The target was the LpdD-like chaperone-like domain-containing protein from Dehalobacter.

Target sequence: MNIDIGQDKLALSYDISIIGHDIVIIVTGGKQHIGSIAVGNCGTVTQYTVEGHRDDALAEPLAQEVSKLFNCICLVSAGFHQDNLAKEEIEIVLQNHRQGIRKVVAYLKENYAKRTDSKTN

Starting nanobody, numbered sequentially along the chain: QVQLVESGGGMVQPGGSLRLSCAASGFTFDDYSMHWVRRAPGKGPEWVSTILGGSGYPYYADSVKGRFTISRDNAKNTLYLQMNSLKPEDTALYYCAKDNFDENSNEPGMDYWGQGTQVTVSS

In silico complex, binder last:
Amino acid sequence: MNIDIGQDKLALSYDISIIGHDIVIIVTGGKQHIGSIAVGNCGTVTQYTVEGHRDDALAEPLAQEVSKLFNCICLVSAGFHQDNLAKEEIEIVLQNHRQGIRKVVAYLKENYAKRTDSKTN
Amino acid sequence: QVQLVESGGGMVQPGGSLRLSCAASGFTFDDYSMHWVRRAPGKGPEWVSTILGGSGYPYYADSVKGRFTISRDNAKNTLYLQMNSLKPEDTALYYCAKDNFDENSNEPGMDYWGQGTQVTVSS
């Protein structure tokens, strides 16, 4: 499942795979690469950042939120790179990521949580 | 009938601190991200901070990073904003906002706002 948020150079793309009870999400934007990897386990996160681009990182909040909400393992790989961003543009990327988390959670609530909710009910 | 009631505002000198609270009811508080938004006189709304519902992961506007701390107590259905090192430009009416997203909708935004609590920072 692919979800796109934002416009042009500030856009983010989320590729979601459900693997058994677990979830893999690949987040990309601008020049695609792997910049950070986070593994959430029911809200506990372990992460690795390849290049030190980890300030309110894309991978950690998504892995933490998804793994907590769905009581699962959630692997997130995130890489965003765009040269010469102004401060306002960086804030737009972060705003886009917050919207992306919301859309990812909505998708999973319809496709993952509803299956597990009917099982747990 | 979502209800959000902000409190804790007041008048404070530059460099001072205030703690805002938002009492929430009418929805499952834990399921939703919550926001602080402020409106200075003559200006439009400015997003201040967001806290995620599941994890409690916080986000901040660049203008308040390092000075403000958002938190939530899901057992009490209460959102908080600790504001330290206050500056005159922080003067505004502060609103608690519920994220409008529900599990069956892809529509983003903030639909429900309280009446706000006034923060005034002046010498």
């Amino acid at each position: 499942m692919n979800i796109d948020i934002g416009q042009d150079k500030l856009a983010l793309s989320y590729d979601i795979s459900i693997i058994g009870h677990d979830i893999v999400i690949i987040v990309t934007g601008g020049k695609q690469h792997i910049g950070s990897i986070a593994v959430g386990n029911c809200g506990t996160v372990t992460q690795y950042t390849v290049e030190g681009h980890r300030d309110d990182a894309l991978a950690e909040p998504l892995a933490q939120e998804v793994s907590k909400l769905f009581n699962c393992i959630c692997l997130v790989s995130a890489g965003f790179h765009q040269d010469n961003l102004a401060k306002e543009e960086i804030e737009i990327v972060l705003q886009n990521h917050r919207q992306g988390i919301r859309k990812v959670v909505a998708y999973l609530k319809e496709n993952y949580a509803k299956r597990t909710d009917s099982k747990t009910n | 009938q979502v209800q959000l009631v902000e409190s804790g505002g007041g008048m404070v000198q530059p460099g001072g601190s205030l703690r805002l609270s938002c009492a929430a009811s009418g929805f499952t508080f834990d399921d939703y991200s919550m926001h602080w938004v402020r409106r200075a006189p003559g200006k439009g709304p400015e997003w201040v901070s967001t806290i995620l519902g599941g994890s409690g992961y916080p986000y901040y506007a660049d203008s308040v990073k390092g000075r403000f701390t958002i938190s939530r107590d899901n057992a009490k259905n209460t959102l908080y904003l600790q504001m330290n090192s206050l500056k005159p430009e922080d003067t505004a009416l502060y609103y608690c906002a519920k994220d409008n997203f529900d599990e069956n909708s892809n529509e983003p935004g903030m639909d429900y706002w309280g009446q706000g609590t006034q923060v005034t920072v002046s010498s």

All structures and outcomes described here were predicted by a model, and none was measured.

The first step made the swap N106D in the binder's CDR3, where the asparagine had only grazed target K103. The change was predicted to be neutral, and the starting sequence remained the working design. The aspartate formed a salt bridge with that lysine, while binder F101 lost its packing against target A106, so the gain and the loss may have cancelled.

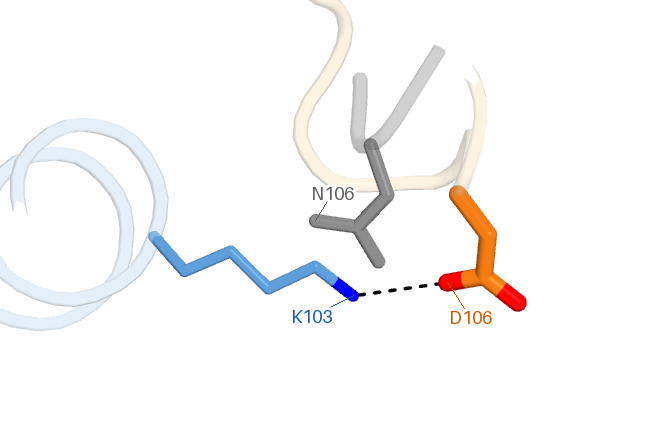
N106D beside target K103, with the old binder laid onto the new pose, the old side chain in gray, the new one in orange and the target in blue. Only one of the repeated predictions is pictured each time, with dashes for its possible hydrogen bonds; the discussion ignores those that don't recur across predictions.

The next swap, N100T, replaced a CDR3 asparagine that lay at the edge of contact with target R102. It came out behind in the prediction and was dropped. The binder could no longer be placed reliably; possibly the β-branched threonine disturbed a loop shape that asparagine supported.

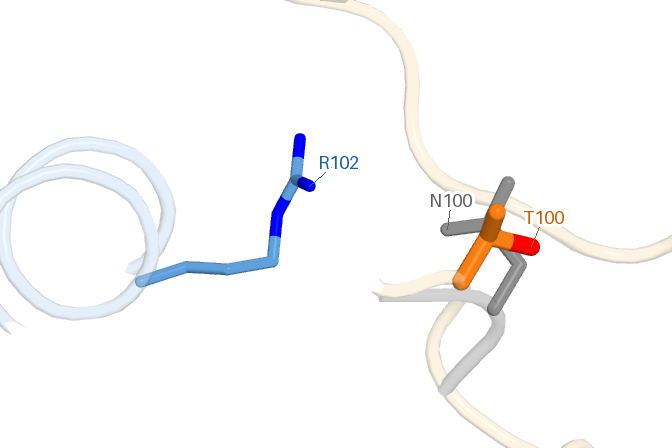
N100T shown with target R102.

In CDR2, Y59N removed a tyrosine that rested against target P61 and R98. This variant was expected to be a weaker binder and was not kept. No dependable complex emerged, but a short amide probably could not replace the broad surface that an aromatic ring offers to proline and arginine.

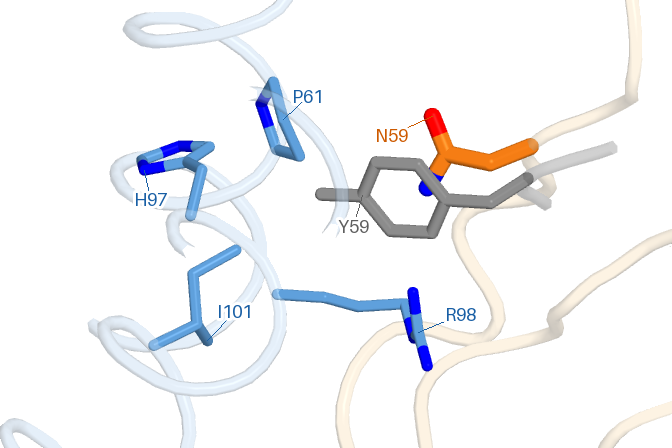
Y59N among target P61, H97, R98 and I101.

G54A added a methyl group to a CDR2 glycine whose backbone was hydrogen-bonded to target E65. The swap was predicted to be beneficial and entered the working design. Alanine kept the hydrogen bond and packed against target K68 and L69, while binder L52 gained packing on target I101 and binder S55 on target E65. The methyl group seemed to fill a small nonpolar space beside the leucine and the lysine's aliphatic stem, seating the loop more closely on the helix.

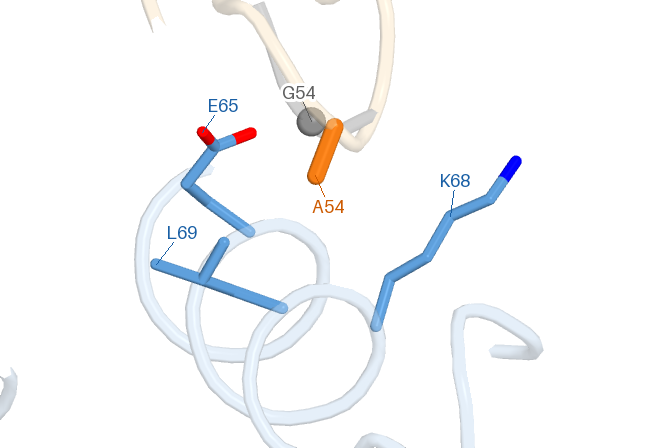
G54A with target E65, K68 and L69.

The neighbouring glycine, also bonded through its backbone to target E65, was changed by G53H. The design came out behind in the prediction and was set aside. Its pose was uncertain, perhaps because an imidazole ring needed more room than this part of the loop allowed.

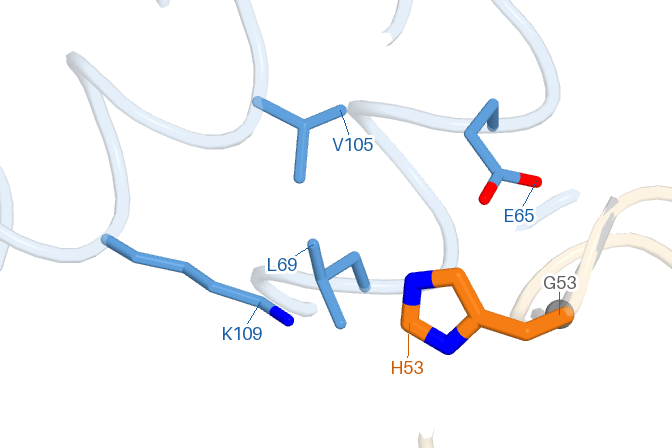
G53H near target E65, L69, V105 and K109.

N100W returned to the CDR3 asparagine, whose backbone now formed a hydrogen bond with target R102. A weaker binder was expected, and the asparagine stayed. The model gave no trustworthy placement. Since both a small and a very large replacement had fared poorly, the asparagine may have mattered for loop geometry in a way that size alone did not capture.

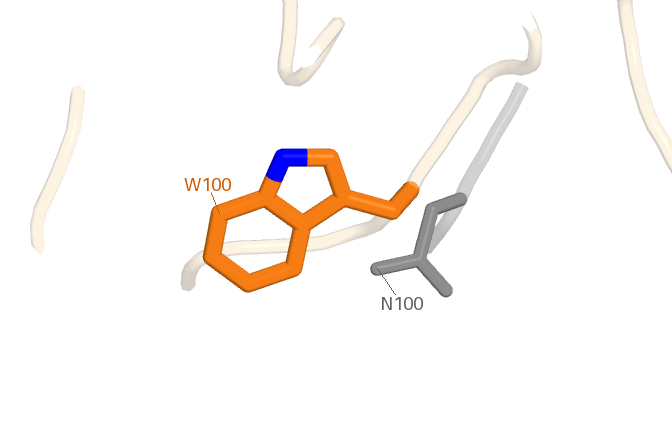
N100W, with no target residue near enough to be drawn.

D102G removed a CDR3 side chain that only brushed target R102 and K103. The swap was predicted to be deleterious and was discarded. Glycine made just a marginal contact with target A106. The aspartate may have offered useful negative charge near the two basic residues, and glycine may also have loosened the loop.

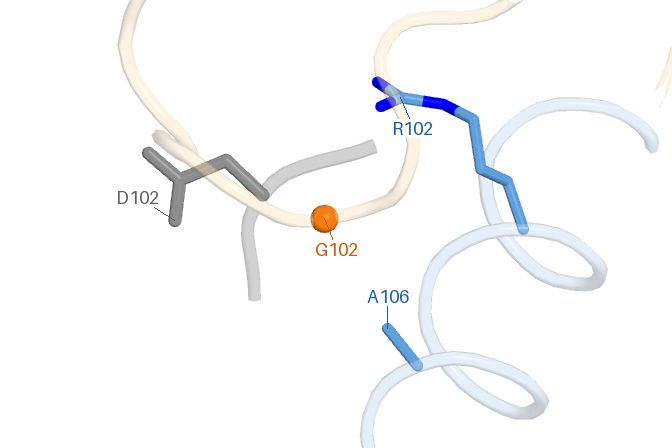
D102G with target R102 and A106.

The following step combined Y59V and D102T, replacing the tyrosine that lay on target R98 and the aspartate bordering target R102 and K103. The pair came out far behind in the prediction, and neither was retained. There was no reliable pose, and the loss could not be divided between the swaps, although it agreed with the earlier costs of removing this ring and this charge.

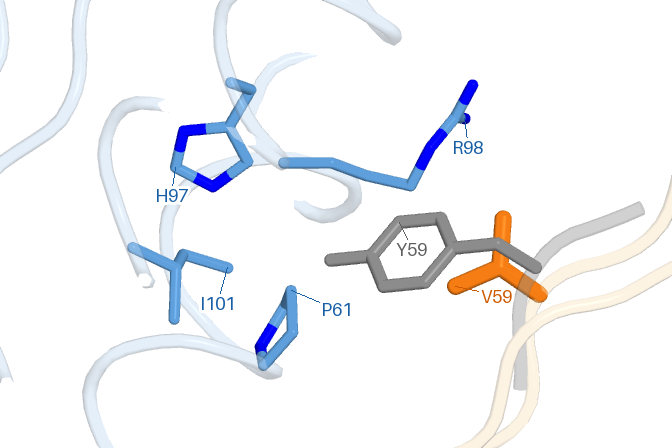
Y59V among target P61, H97, R98 and I101.

A54D altered the alanine that packed against target K68 and L69 and bonded through its backbone to target E65. The result was expected to be a much weaker binder, so alanine remained. The complex was poorly defined. A carboxylate here would probably have been crowded against the leucine and repelled by the glutamate, despite the lysine nearby.

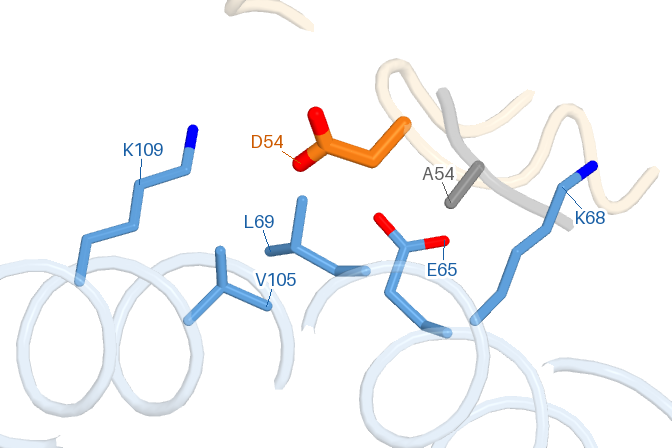
A54D with target E65, K68, L69, V105 and K109.

In CDR3, P108Y replaced a proline that sat against target Q99. It was predicted to be deleterious and went no further. The tyrosine found no lasting contact with the target, although binder Y59 regained its packing on target P61. The compact proline ring likely supplied both a close fit and a restraint on the loop.

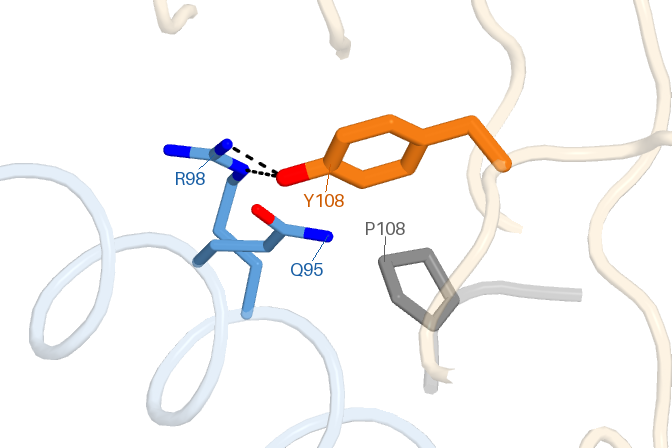
P108Y near target Q95 and R98, with the old binder laid onto the new pose.

S55T added a methyl group to a CDR2 serine that packed against target Q64 and E65 and made both backbone and side-chain hydrogen bonds to the glutamate. This design came out far behind in the prediction and was dropped. It could not be positioned with confidence. Because threonine retains a hydroxyl, the likely difficulty was its branch, which may have crowded the helix or turned the hydroxyl away from its partner.

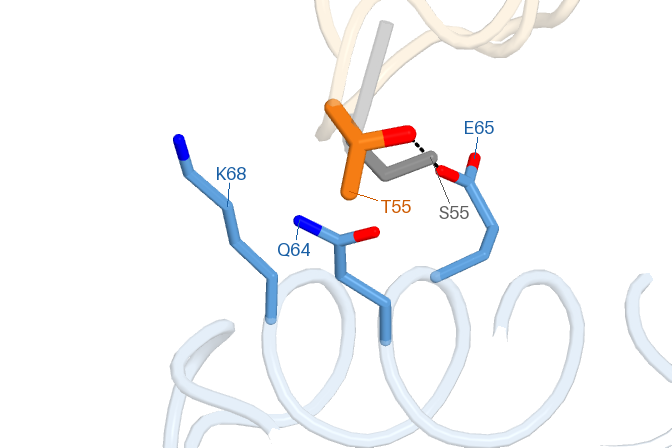
S55T beside target Q64, E65 and K68.

G53P and N106D were then made together. The glycine had a backbone hydrogen bond to target E65, and the asparagine was by now hydrogen-bonded to target K103. The variant was expected to be a much stronger binder, and both swaps passed into the working design. Proline packed against target E65 in place of the hydrogen bond, and aspartate formed a salt bridge with target K103. Proline may have fixed CDR2 in a suitable shape, but this step alone could not apportion the credit.

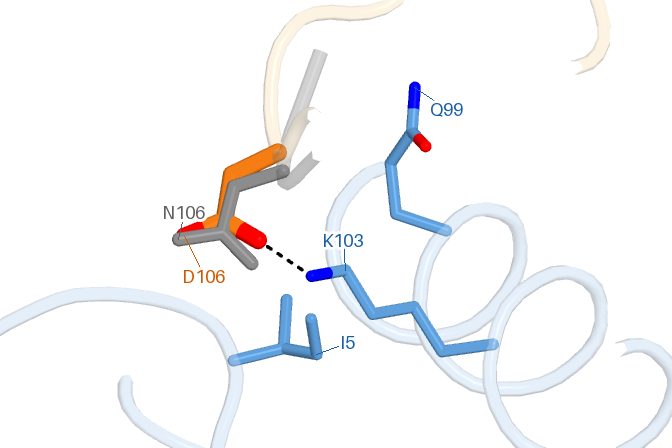
N106D with target I5, Q99 and K103.

D106N reversed one of those swaps, removing the charge that paired with target K103. The reversal was predicted to be neutral, and the working design kept its aspartate. Asparagine held the same lysine through a hydrogen bond. The salt bridge therefore appeared to add little, which pointed to G53P as the main source of the preceding gain.

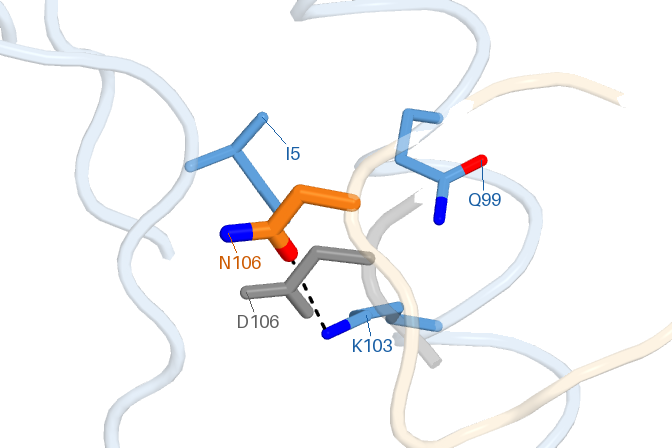
D106N with target I5, Q99 and K103.

D106M exchanged the same salt-bridging aspartate for a nonpolar side chain. It came out about level in the prediction, leaving the working design unchanged. Methionine made no persistent contact with the target. The position seemed tolerant, perhaps because an exposed ion pair gains little over leaving both charges in water.

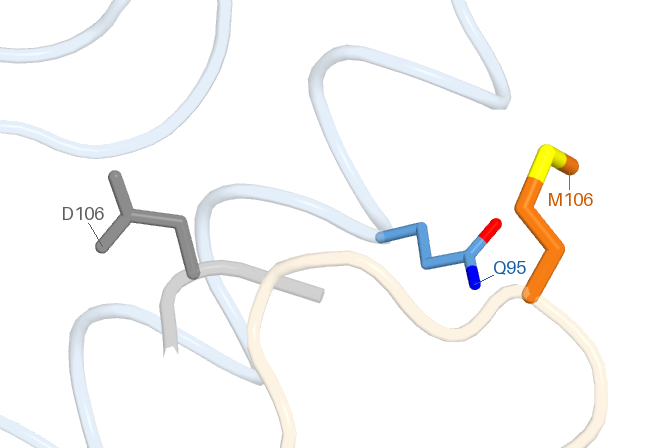
D106M and target Q95, with the old binder laid onto the new pose.

P53H replaced the CDR2 proline that lay against target E65. The swap was predicted to be strongly deleterious, and proline was retained. As before, histidine here left the binding mode unresolved. Its bulk was probably again a poor fit, and this time the benefit of proline was lost as well.

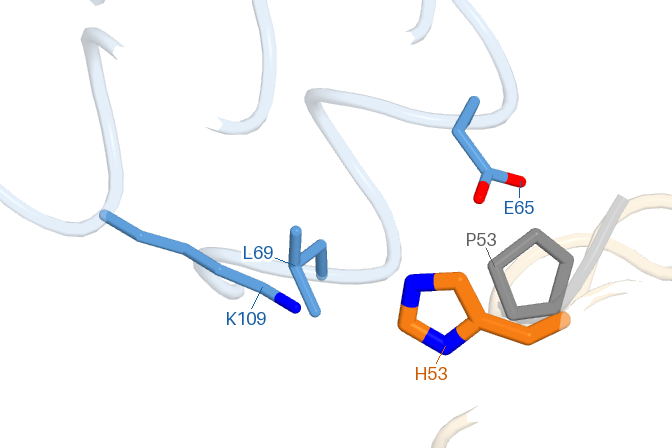
P53H near target E65, L69 and K109.

D99E lengthened a CDR3 side chain that formed a salt bridge with target R102. This variant came out ahead in the prediction and became the working design. Glutamate kept the bridge and also packed against the arginine. Elsewhere, binder P53 gained packing on target R102, binder F101 met target Q99, and binder S105 formed a backbone hydrogen bond with target K103. The extra methylene may have let the charges pair at a spacing that suited both loops.

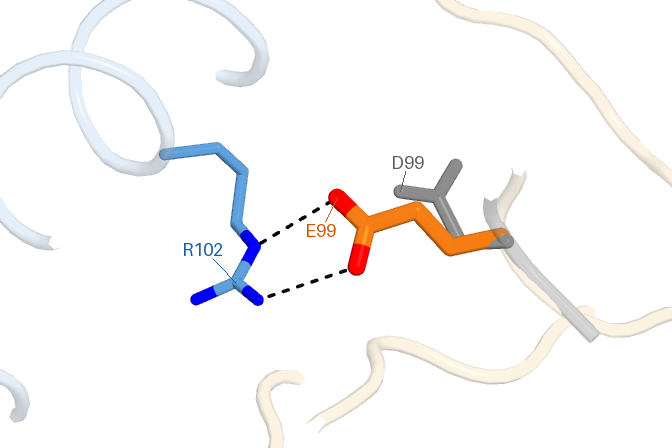
D99E beside target R102.

Another step paired S33V in CDR1 with E103P in CDR3, where the serine had lightly touched target R102 and the glutamate had skimmed target K103. The combination was expected to be a weaker binder and was not adopted. Valine packed against the arginine, but binder P53 lost its own contact there, and the new proline remained at the fringe of target K103. Competition for the arginine, loss of negative charge or strain in CDR3 could each have contributed; neither swap was tested alone.

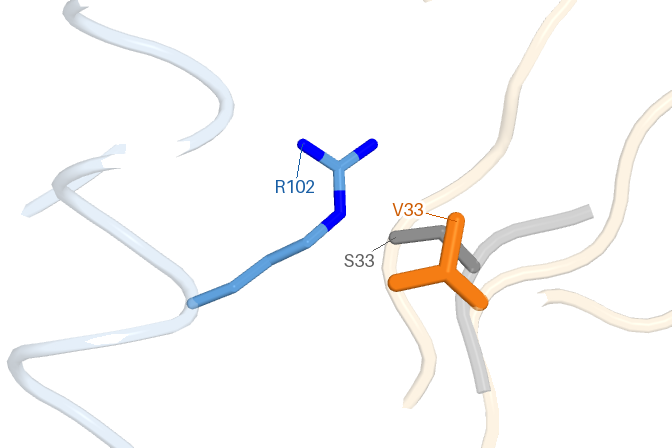
S33V beside target R102.

The best design overall thus carried G53P, G54A, D99E and N106D. It was expected to be a much stronger binder than the starting nanobody, and its interface was modelled with confidence.

Final sequence: QVQLVESGGGMVQPGGSLRLSCAASGFTFDDYSMHWVRRAPGKGPEWVSTILPASGYPYYADSVKGRFTISRDNAKNTLYLQMNSLKPEDTALYYCAKENFDENSDEPGMDYWGQGTQVTVSS

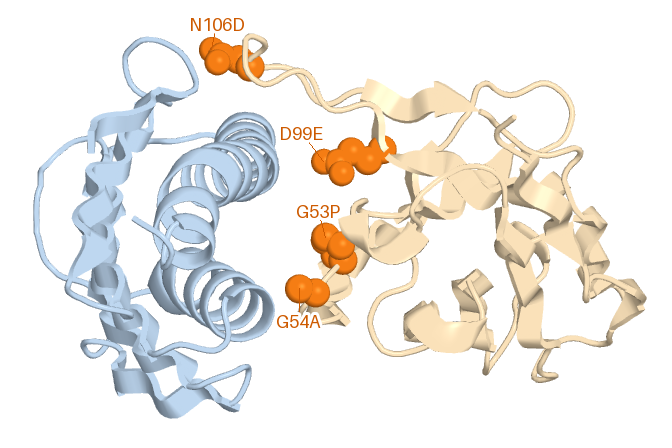
The whole final complex, with the target in pale blue, the binder in pale orange and the side chains that differ from the start as orange spheres.

Against this target, the predictions favored a compact CDR2 fitted closely to the helix bearing target E65. That meant proline at binder position 53, alanine at 54 against target K68 and L69, and serine at 55 to hydrogen-bond with the glutamate. Larger residues surrounded this core: binder L52 lay on target E65 and I101, binder Y57 on target E60 and P61, and binder W47 and Y59 on target R98. Of these four, only Y59 was varied, and the aromatic ring was preferred.

In CDR3, the predictions favored acidic residues facing target R102 and K103, with glutamate at binder position 99 and aspartate at 102. They also favored keeping binder N100 and P108, the latter finally resting on target Q95, while binder F101 lay across target Q99, R102, K103 and A106. Binder position 106 accepted aspartate, asparagine or methionine about equally, so a visible salt bridge did not by itself improve a design. The changes to avoid in the binder, by these predictions, were a bulky ring at 53, a negative charge at 54, branching at 55, and removal of the tyrosine at 59 or the aspartate at 102.